Student: What is the target, and where is its site?

Tutor: It is a putative pyridoxamine 5'-phosphate oxidase domain-containing protein from the Terrabacteria group, possibly just one domain. The site combines strands with neighbouring loops.

Student: Here is the target: MSTQQFTRNIDLDSARDLLERVPRACIGFADAQGPQAQPVTFVWLDKRYFIGIPDAVKRQPDAGQEVVLLVDEGVFFYDLRAVYVRGHVQPTLPPPNAQGSHRWFELFPIKIVAWDYGTLHEVEVPDEH

And the starting binder, a nanobody numbered sequentially along its chain: QVQLQESGGGLVQAGGSLRLTCALSERLSRIAAAGWFRQPPGKEREFVASLNLGRGITHYTDSVKGRFTISRDNAENTLYLQMNSLKTEDTAVYYCAAVVLSRSNPKDFRVYWGQGTQVTVSS

Structure prediction before any mutation:
Amino acid sequence: MSTQQFTRNIDLDSARDLLERVPRACIGFADAQGPQAQPVTFVWLDKRYFIGIPDAVKRQPDAGQEVVLLVDEGVFFYDLRAVYVRGHVQPTLPPPNAQGSHRWFELFPIKIVAWDYGTLHEVEVPDEH
Amino acid sequence: QVQLQESGGGLVQAGGSLRLTCALSERLSRIAAAGWFRQPPGKEREFVASLNLGRGITHYTDSVKGRFTISRDNAENTLYLQMNSLKTEDTAVYYCAAVVLSRSNPKDFRVYWGQGTQVTVSS
Repeated sequence: MSTQQFTRNIDLDSARDLLERVPRACIGFADAQGPQAQPVTFVWLDKRYFIGIPDAVKRQPDAGQEVVLLVDEGVFFYDLRAVYVRGHVQPTLPPPNAQGSHRWFELFPIKIVAWDYGTLHEVEVPDEH
Repeated sequence: QVQLQESGGGLVQAGGSLRLTCALSERLSRIAAAGWFRQPPGKEREFVASLNLGRGITHYTDSVKGRFTISRDNAENTLYLQMNSLKTEDTAVYYCAAVVLSRSNPKDFRVYWGQGTQVTVSS
């Protein structure tokens, strides 16, 4: 007996262009005020994930904190593509050619998932026991 | 005010080795990340190697992988770049840099640079 479910998951290599091209992202993290979301400058270089926060912006994660990163694009729901990264951030040296006054973090991934809503489809999942 | 001072540069024949030293005026426990950069003649400063001290992870630019090693000595407050199998294209001024955490606010951090040391590799 099996259960049918839908998936939007794709191979990360199929979303590589998104990481290379999109220069911004959103991070999510918790602080004393609860869940926070922060737009960030994003650079993907040599398979490393760099996040820049302007020096004038006070909201940022703590060193070593677990955060989620979402790099996405699309206008309509079935146009959406995204790379989701869960990991820990650490202060780091700026990536090459960084512009403006930013504090830079590197995100060290625990889990990476790539999504494409244009490939949403049904799959069979074996019953849990 | 954090100060970084590079030393160990000089003239060396191709195939030779040098070890660069970066002495810091701050304890390595206050350093979140550190690295080495170089500026070849007539070119822009480029990345060579980095160490994230929180994660203990190193990175190297492709042209130096397997030849260069970044390391540290916490007791001496010192960073090193061991450079083996040197090539003429390694000729550059080498700079160390460090990300230093603020003593008063750990969310503040700044990047400090050394003044550089010349490495010249002759054929």

Tutor: Structures and outcomes alike are computed, with each effect resting on how a predicted interface scores. Every variant is compared with the template, the best design so far.

Student: What about binder arginine 55 to lysine, in CDR2?

Tutor: Arg55 rests against target Gln90 and Phe108. The modelled interaction is essentially unchanged, so the template stays. Lysine keeps both contacts, as one long, positive side chain might when replacing another.

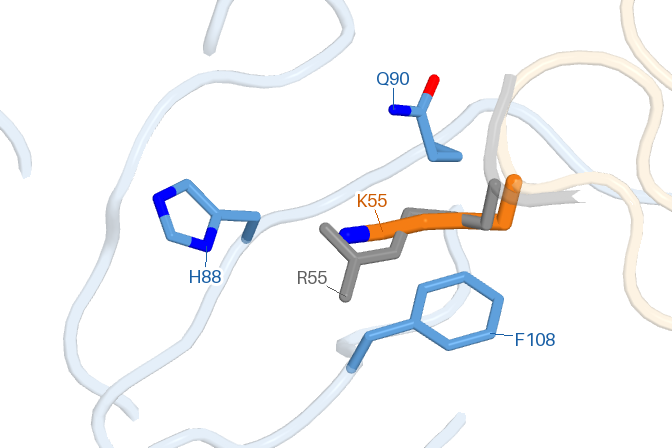
Arginine 55 to lysine near target Gln90 and Phe108, with the old side chain gray, the new one orange and target residues blue. Throughout, dashed lines are the polar contacts of just the one model drawn; only those that persist from model to model count as bonds in the text.

Student: And alanine 33 to proline, in CDR1?

Tutor: Ala33 only grazes target Pro91, Thr92 and Leu93. The variant is far inferior by the score, with no reliable binding arrangement predicted. Proline restricts the backbone and removes its amide hydrogen, which may distort the loop.

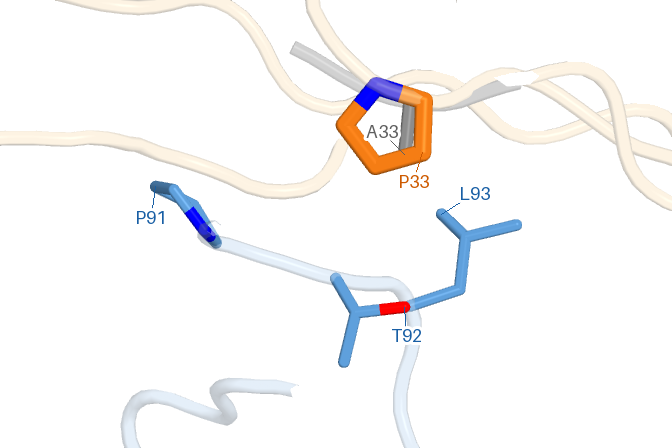
Alanine 33 to proline beside target Pro91, Thr92 and Leu93.

Student: Arginine 55 to isoleucine?

Tutor: Again, the arginine lies against target Gln90 and Phe108. The modelled interaction gets stronger, making this the template. Isoleucine retains both partners, though binder Asn52 loses touch with Phe108. Since lysine changes little, a compact hydrophobic group probably suits this aromatic surface better than a flexible, charged one.

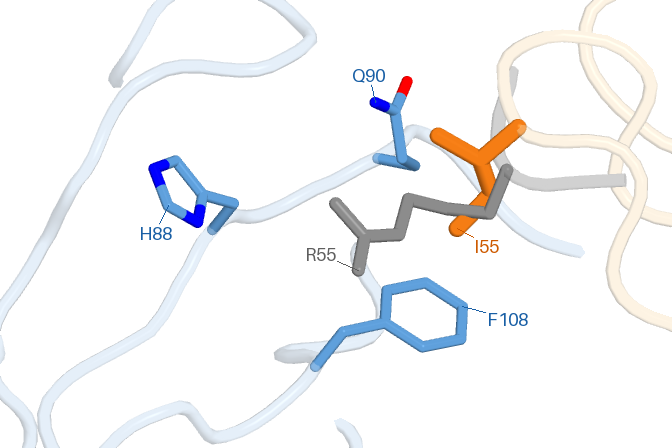
Arginine 55 to isoleucine near target Gln90 and Phe108.

Student: In CDR3, phenylalanine 109 to glutamine with valine 111 to proline?

Tutor: Phe109 nestles among target Pro91, Arg103, Trp104 and Phe105, while Val111 meets Pro94. Together the swaps make the modelled interaction much weaker. Gln109 keeps only Arg103 and adds a hydrogen bond to target Gln60; Pro111 still meets Pro94. Binder Asn52 and Lys107 also lose hydrogen bonds. Lost aromatic packing is a plausible cause, but the proline could contribute.

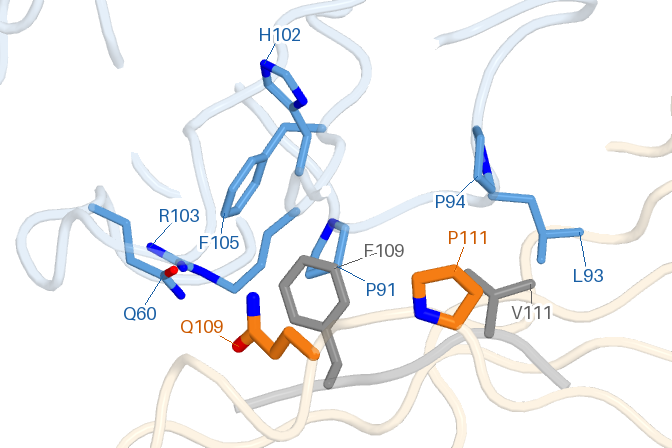
Phenylalanine 109 to glutamine and valine 111 to proline, with target Gln60, Pro91, Pro94, Arg103 and Phe105.

Student: How does histidine 59 to glutamine fare in CDR2?

Tutor: His59 touches and hydrogen-bonds to target Arg48. The score is about level, and the template stands. Glutamine preserves those contacts and adds a hydrogen bond to target Glu106, while binder Glu44 gains one to target Asn97. Extra hydrogen bonds need not help, perhaps because they replace bonds to water.

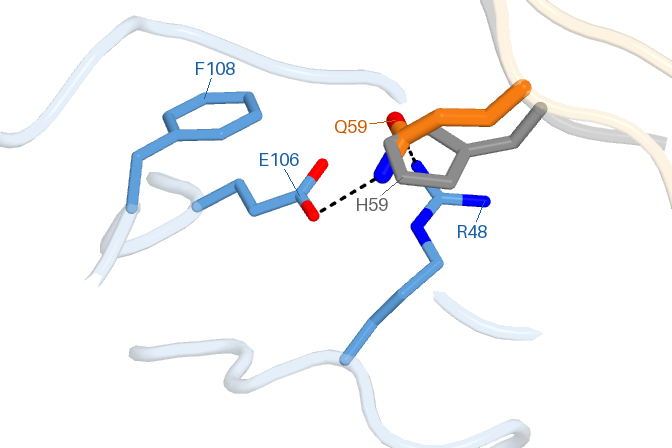
Histidine 59 to glutamine near target Arg48 and Glu106.

Student: Alanine 98 to isoleucine, in CDR3?

Tutor: Ala98 just brushes target Leu93. The modelled interaction holds steady, and the swap is not kept. Isoleucine is equally marginal there, suggesting that its extra bulk finds little target surface.

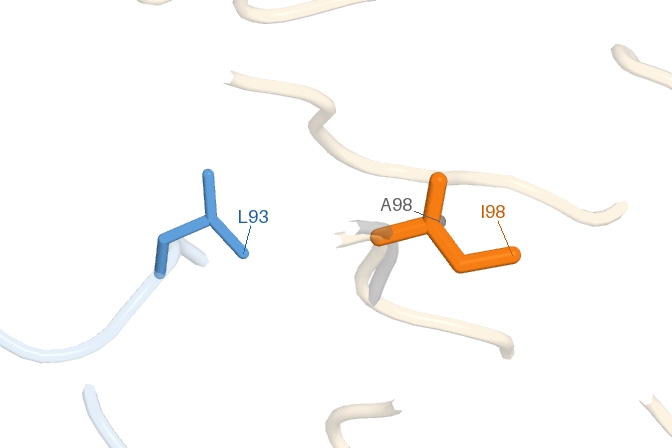
Alanine 98 to isoleucine near target Leu93.

Student: In the same loop, valine 99 to proline with lysine 107 to aspartate?

Tutor: Val99 sits against target Thr92 and Leu93. Lys107 contacts target Gln60, including a backbone hydrogen bond, and forms a salt bridge with Asp62. By the score this pair is greatly inferior, and its placement is uncertain. Aspartate could repel Asp62 and proline could reshape the loop, but their effects cannot be separated.

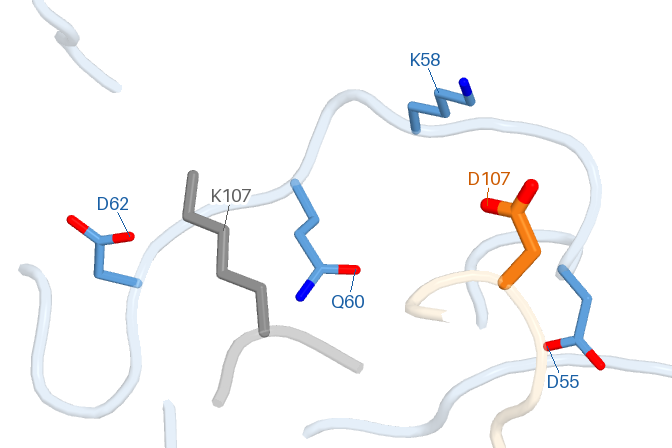
Lysine 107 to aspartate near target Gln60 and Asp62, with the variant laid onto the template's pose.

Student: Phenylalanine 109 to tyrosine?

Tutor: The original ring touches target Pro91, Arg103, Trp104 and Phe105. The modelled interaction gets far weaker. Tyrosine retains only Pro91, so the pocket seems to lack room or a polar partner for the added hydroxyl.

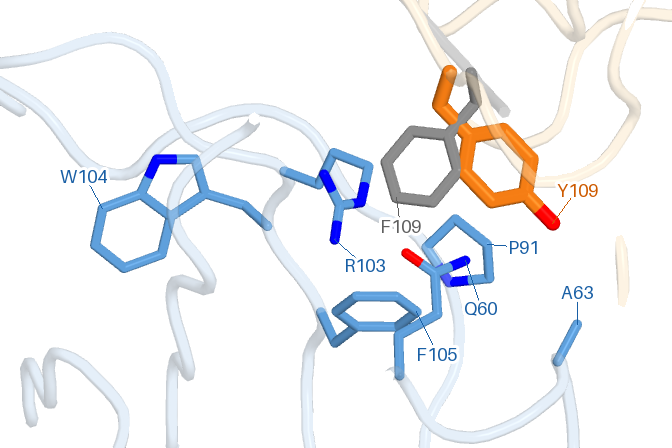
Phenylalanine 109 to tyrosine among target Pro91, Arg103, Trp104 and Phe105.

Student: Asparagine 52 to tyrosine in CDR2, with asparagine 105 to aspartate in CDR3?

Tutor: Asn52 touches target Gln90 and hydrogen-bonds to the Pro91 backbone; Asn105 has no lasting target contact. This variant is superior by the score, and both swaps enter the template. Tyr52 spreads across target Gln90, Thr92, Glu106 and Phe108, hydrogen-bonding to Thr92 and Glu106, although binder Phe109 loses Trp104. Asp105 has no regular partner either. Tyrosine's wider reach is the likelier explanation, but neither swap is tested alone.

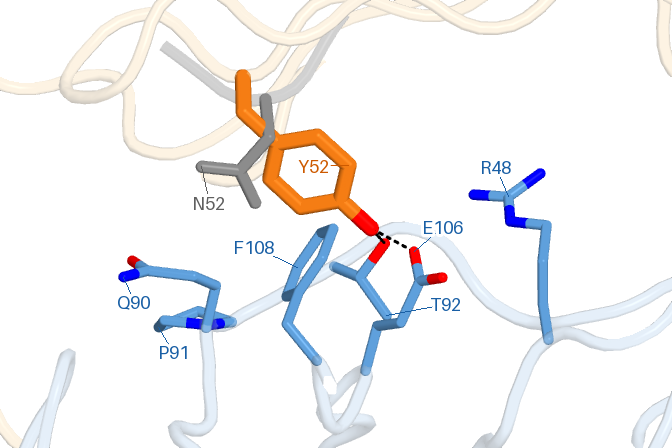
Asparagine 52 to tyrosine with target Gln90, Thr92, Glu106 and Phe108.

Student: Serine 50 to aspartate, in CDR2?

Tutor: Ser50 scarcely reaches target Arg48. With aspartate the modelled interaction gets stronger, so this becomes the template. Asp50 forms a salt bridge with Arg48, and binder His59 picks up a hydrogen bond to Arg48 and contact with Phe108. These gains apparently outweigh the nearby negative charge of target Glu106.

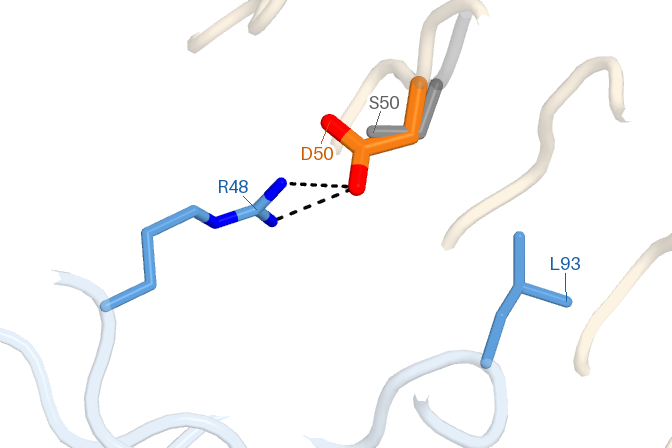
Serine 50 to aspartate near target Arg48 and Leu93.

Student: Aspartate 50 to tyrosine with phenylalanine 109 to leucine?

Tutor: Asp50 pairs with target Arg48, and Phe109 now touches Pro91, Arg103 and Phe105. A much weaker modelled interaction results. Leucine keeps those partners, while Tyr50 meets target Leu93 and hydrogen-bonds to the Pro94 backbone. The salt bridge disappears, along with binder His59's hydrogen bond to Arg48. Those losses may explain the drop, though leucine may also fill its pocket poorly.

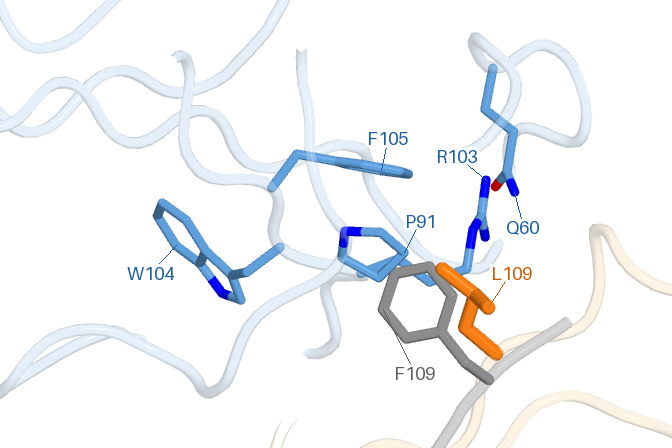
Phenylalanine 109 to leucine among target Pro91, Arg103 and Phe105.

Student: Valine 99 to phenylalanine?

Tutor: In this template, Val99 lies against target Pro91, Thr92 and Leu93. The variant comes out far inferior by the score, with no trustworthy docked arrangement. The ring is probably too large for a space that valine already fills.

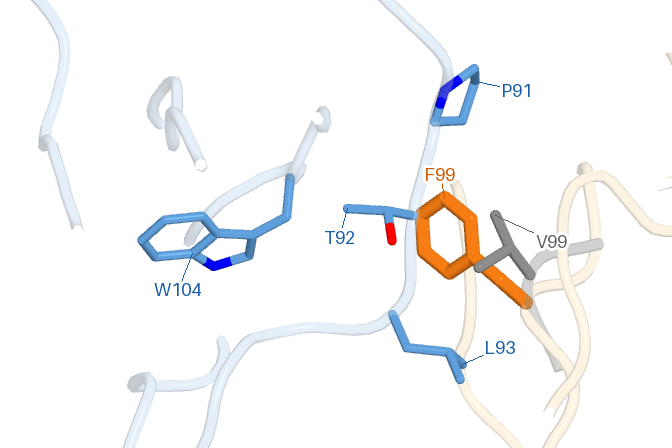
Valine 99 to phenylalanine beside target Pro91, Thr92 and Leu93.

Student: Aspartate 50 to tryptophan?

Tutor: The aspartate bridges to target Arg48, close to Glu106. Replacing it makes the modelled interaction much weaker. Trp50 touches target Leu93 and hydrogen-bonds to Thr92, but the salt bridge goes, as do binder His59's hydrogen bond to Arg48 and contact with Phe108. The new packing seems poor compensation.

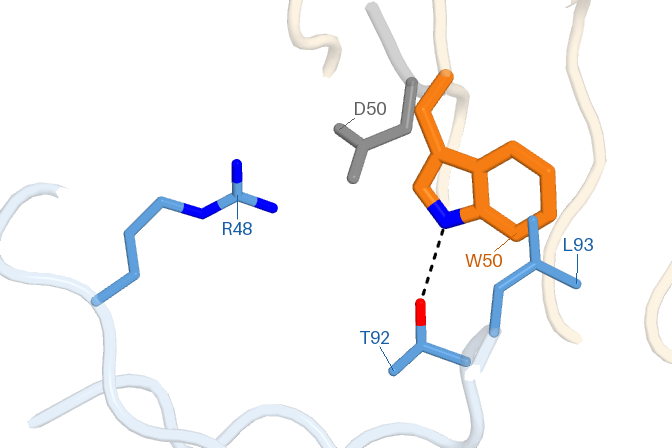
Aspartate 50 to tryptophan with target Arg48, Thr92 and Leu93.

Student: Tyrosine 52 to glutamate, with alanine 97 to proline at the base of CDR3?

Tutor: Tyr52 spans target Gln90, Thr92, Glu106 and Phe108, and Ala97 touches Leu93. The pair is inferior by the score. Glu52 keeps only Gln90 and Phe108, without tyrosine's hydrogen bonds. Pro97 still touches Leu93, but binder Phe37 no longer does. Lost tyrosine contacts, repulsion from target Glu106 or proline's rigidity could each matter.

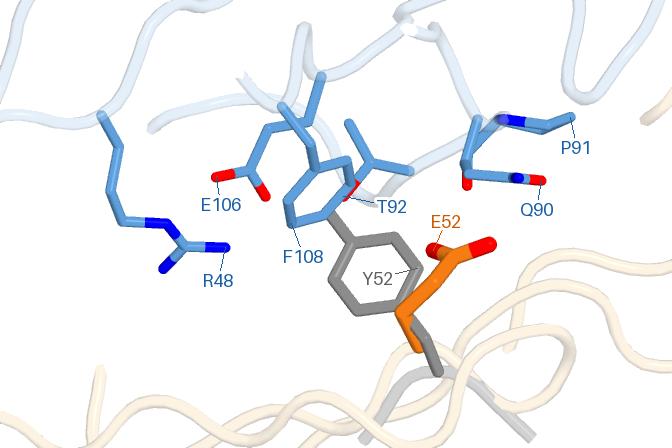
Tyrosine 52 to glutamate with target Gln90, Thr92, Glu106 and Phe108.

Student: Aspartate 50 to phenylalanine?

Tutor: Asp50's partner is still target Arg48. The modelled interaction weakens sharply. Phe50 meets target Leu93 instead, and binder His59 again loses its hydrogen bond. Every aromatic tried here gives up Arg48 for Leu93, suggesting that charge pairing matters more than added hydrophobic surface.

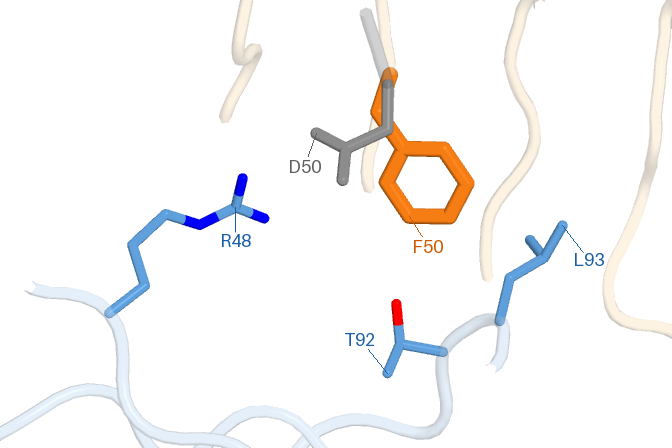
Aspartate 50 to phenylalanine with target Arg48, Thr92 and Leu93.

Student: Which design is best overall?

Tutor: The one carrying Asp50, Tyr52, Ile55 and Asp105. It is far superior to the start by the score, and its interface is confidently predicted, though real binding remains unknown.

Its sequence is: QVQLQESGGGLVQAGGSLRLTCALSERLSRIAAAGWFRQPPGKEREFVADLYLGIGITHYTDSVKGRFTISRDNAENTLYLQMNSLKTEDTAVYYCAAVVLSRSDPKDFRVYWGQGTQVTVSS

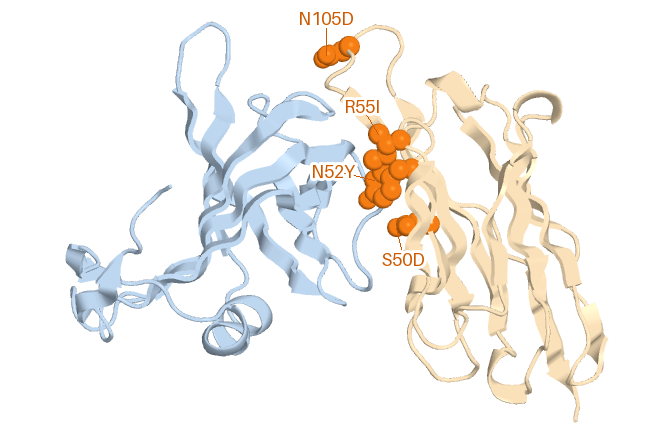
The final complex, with the target pale blue, the binder pale orange and side chains that differ from the start as orange spheres.

Student: What does this target want from a binder?

Tutor: In CDR2, the predictions favor a small acidic residue at binder position 50 for target Arg48, supported by histidine or glutamine at 59. They favor a compact hydrophobe at 55 against target Gln90 and Phe108, and probably tyrosine at 52, reaching Thr92 and Glu106.

In CDR3, they favor valine at 99 against the target's Pro91 to Leu93 stretch, and phenylalanine at 109 among Pro91, Arg103 and Phe105. Binder Lys107 complements target Asp62, although its contribution is never isolated.

They disfavor aromatics at binder positions 50 and 99, tyrosine at 109 and proline at 33. The other prolines, at 97, 99 and 111, also appear only in inferior variants, but always alongside another swap.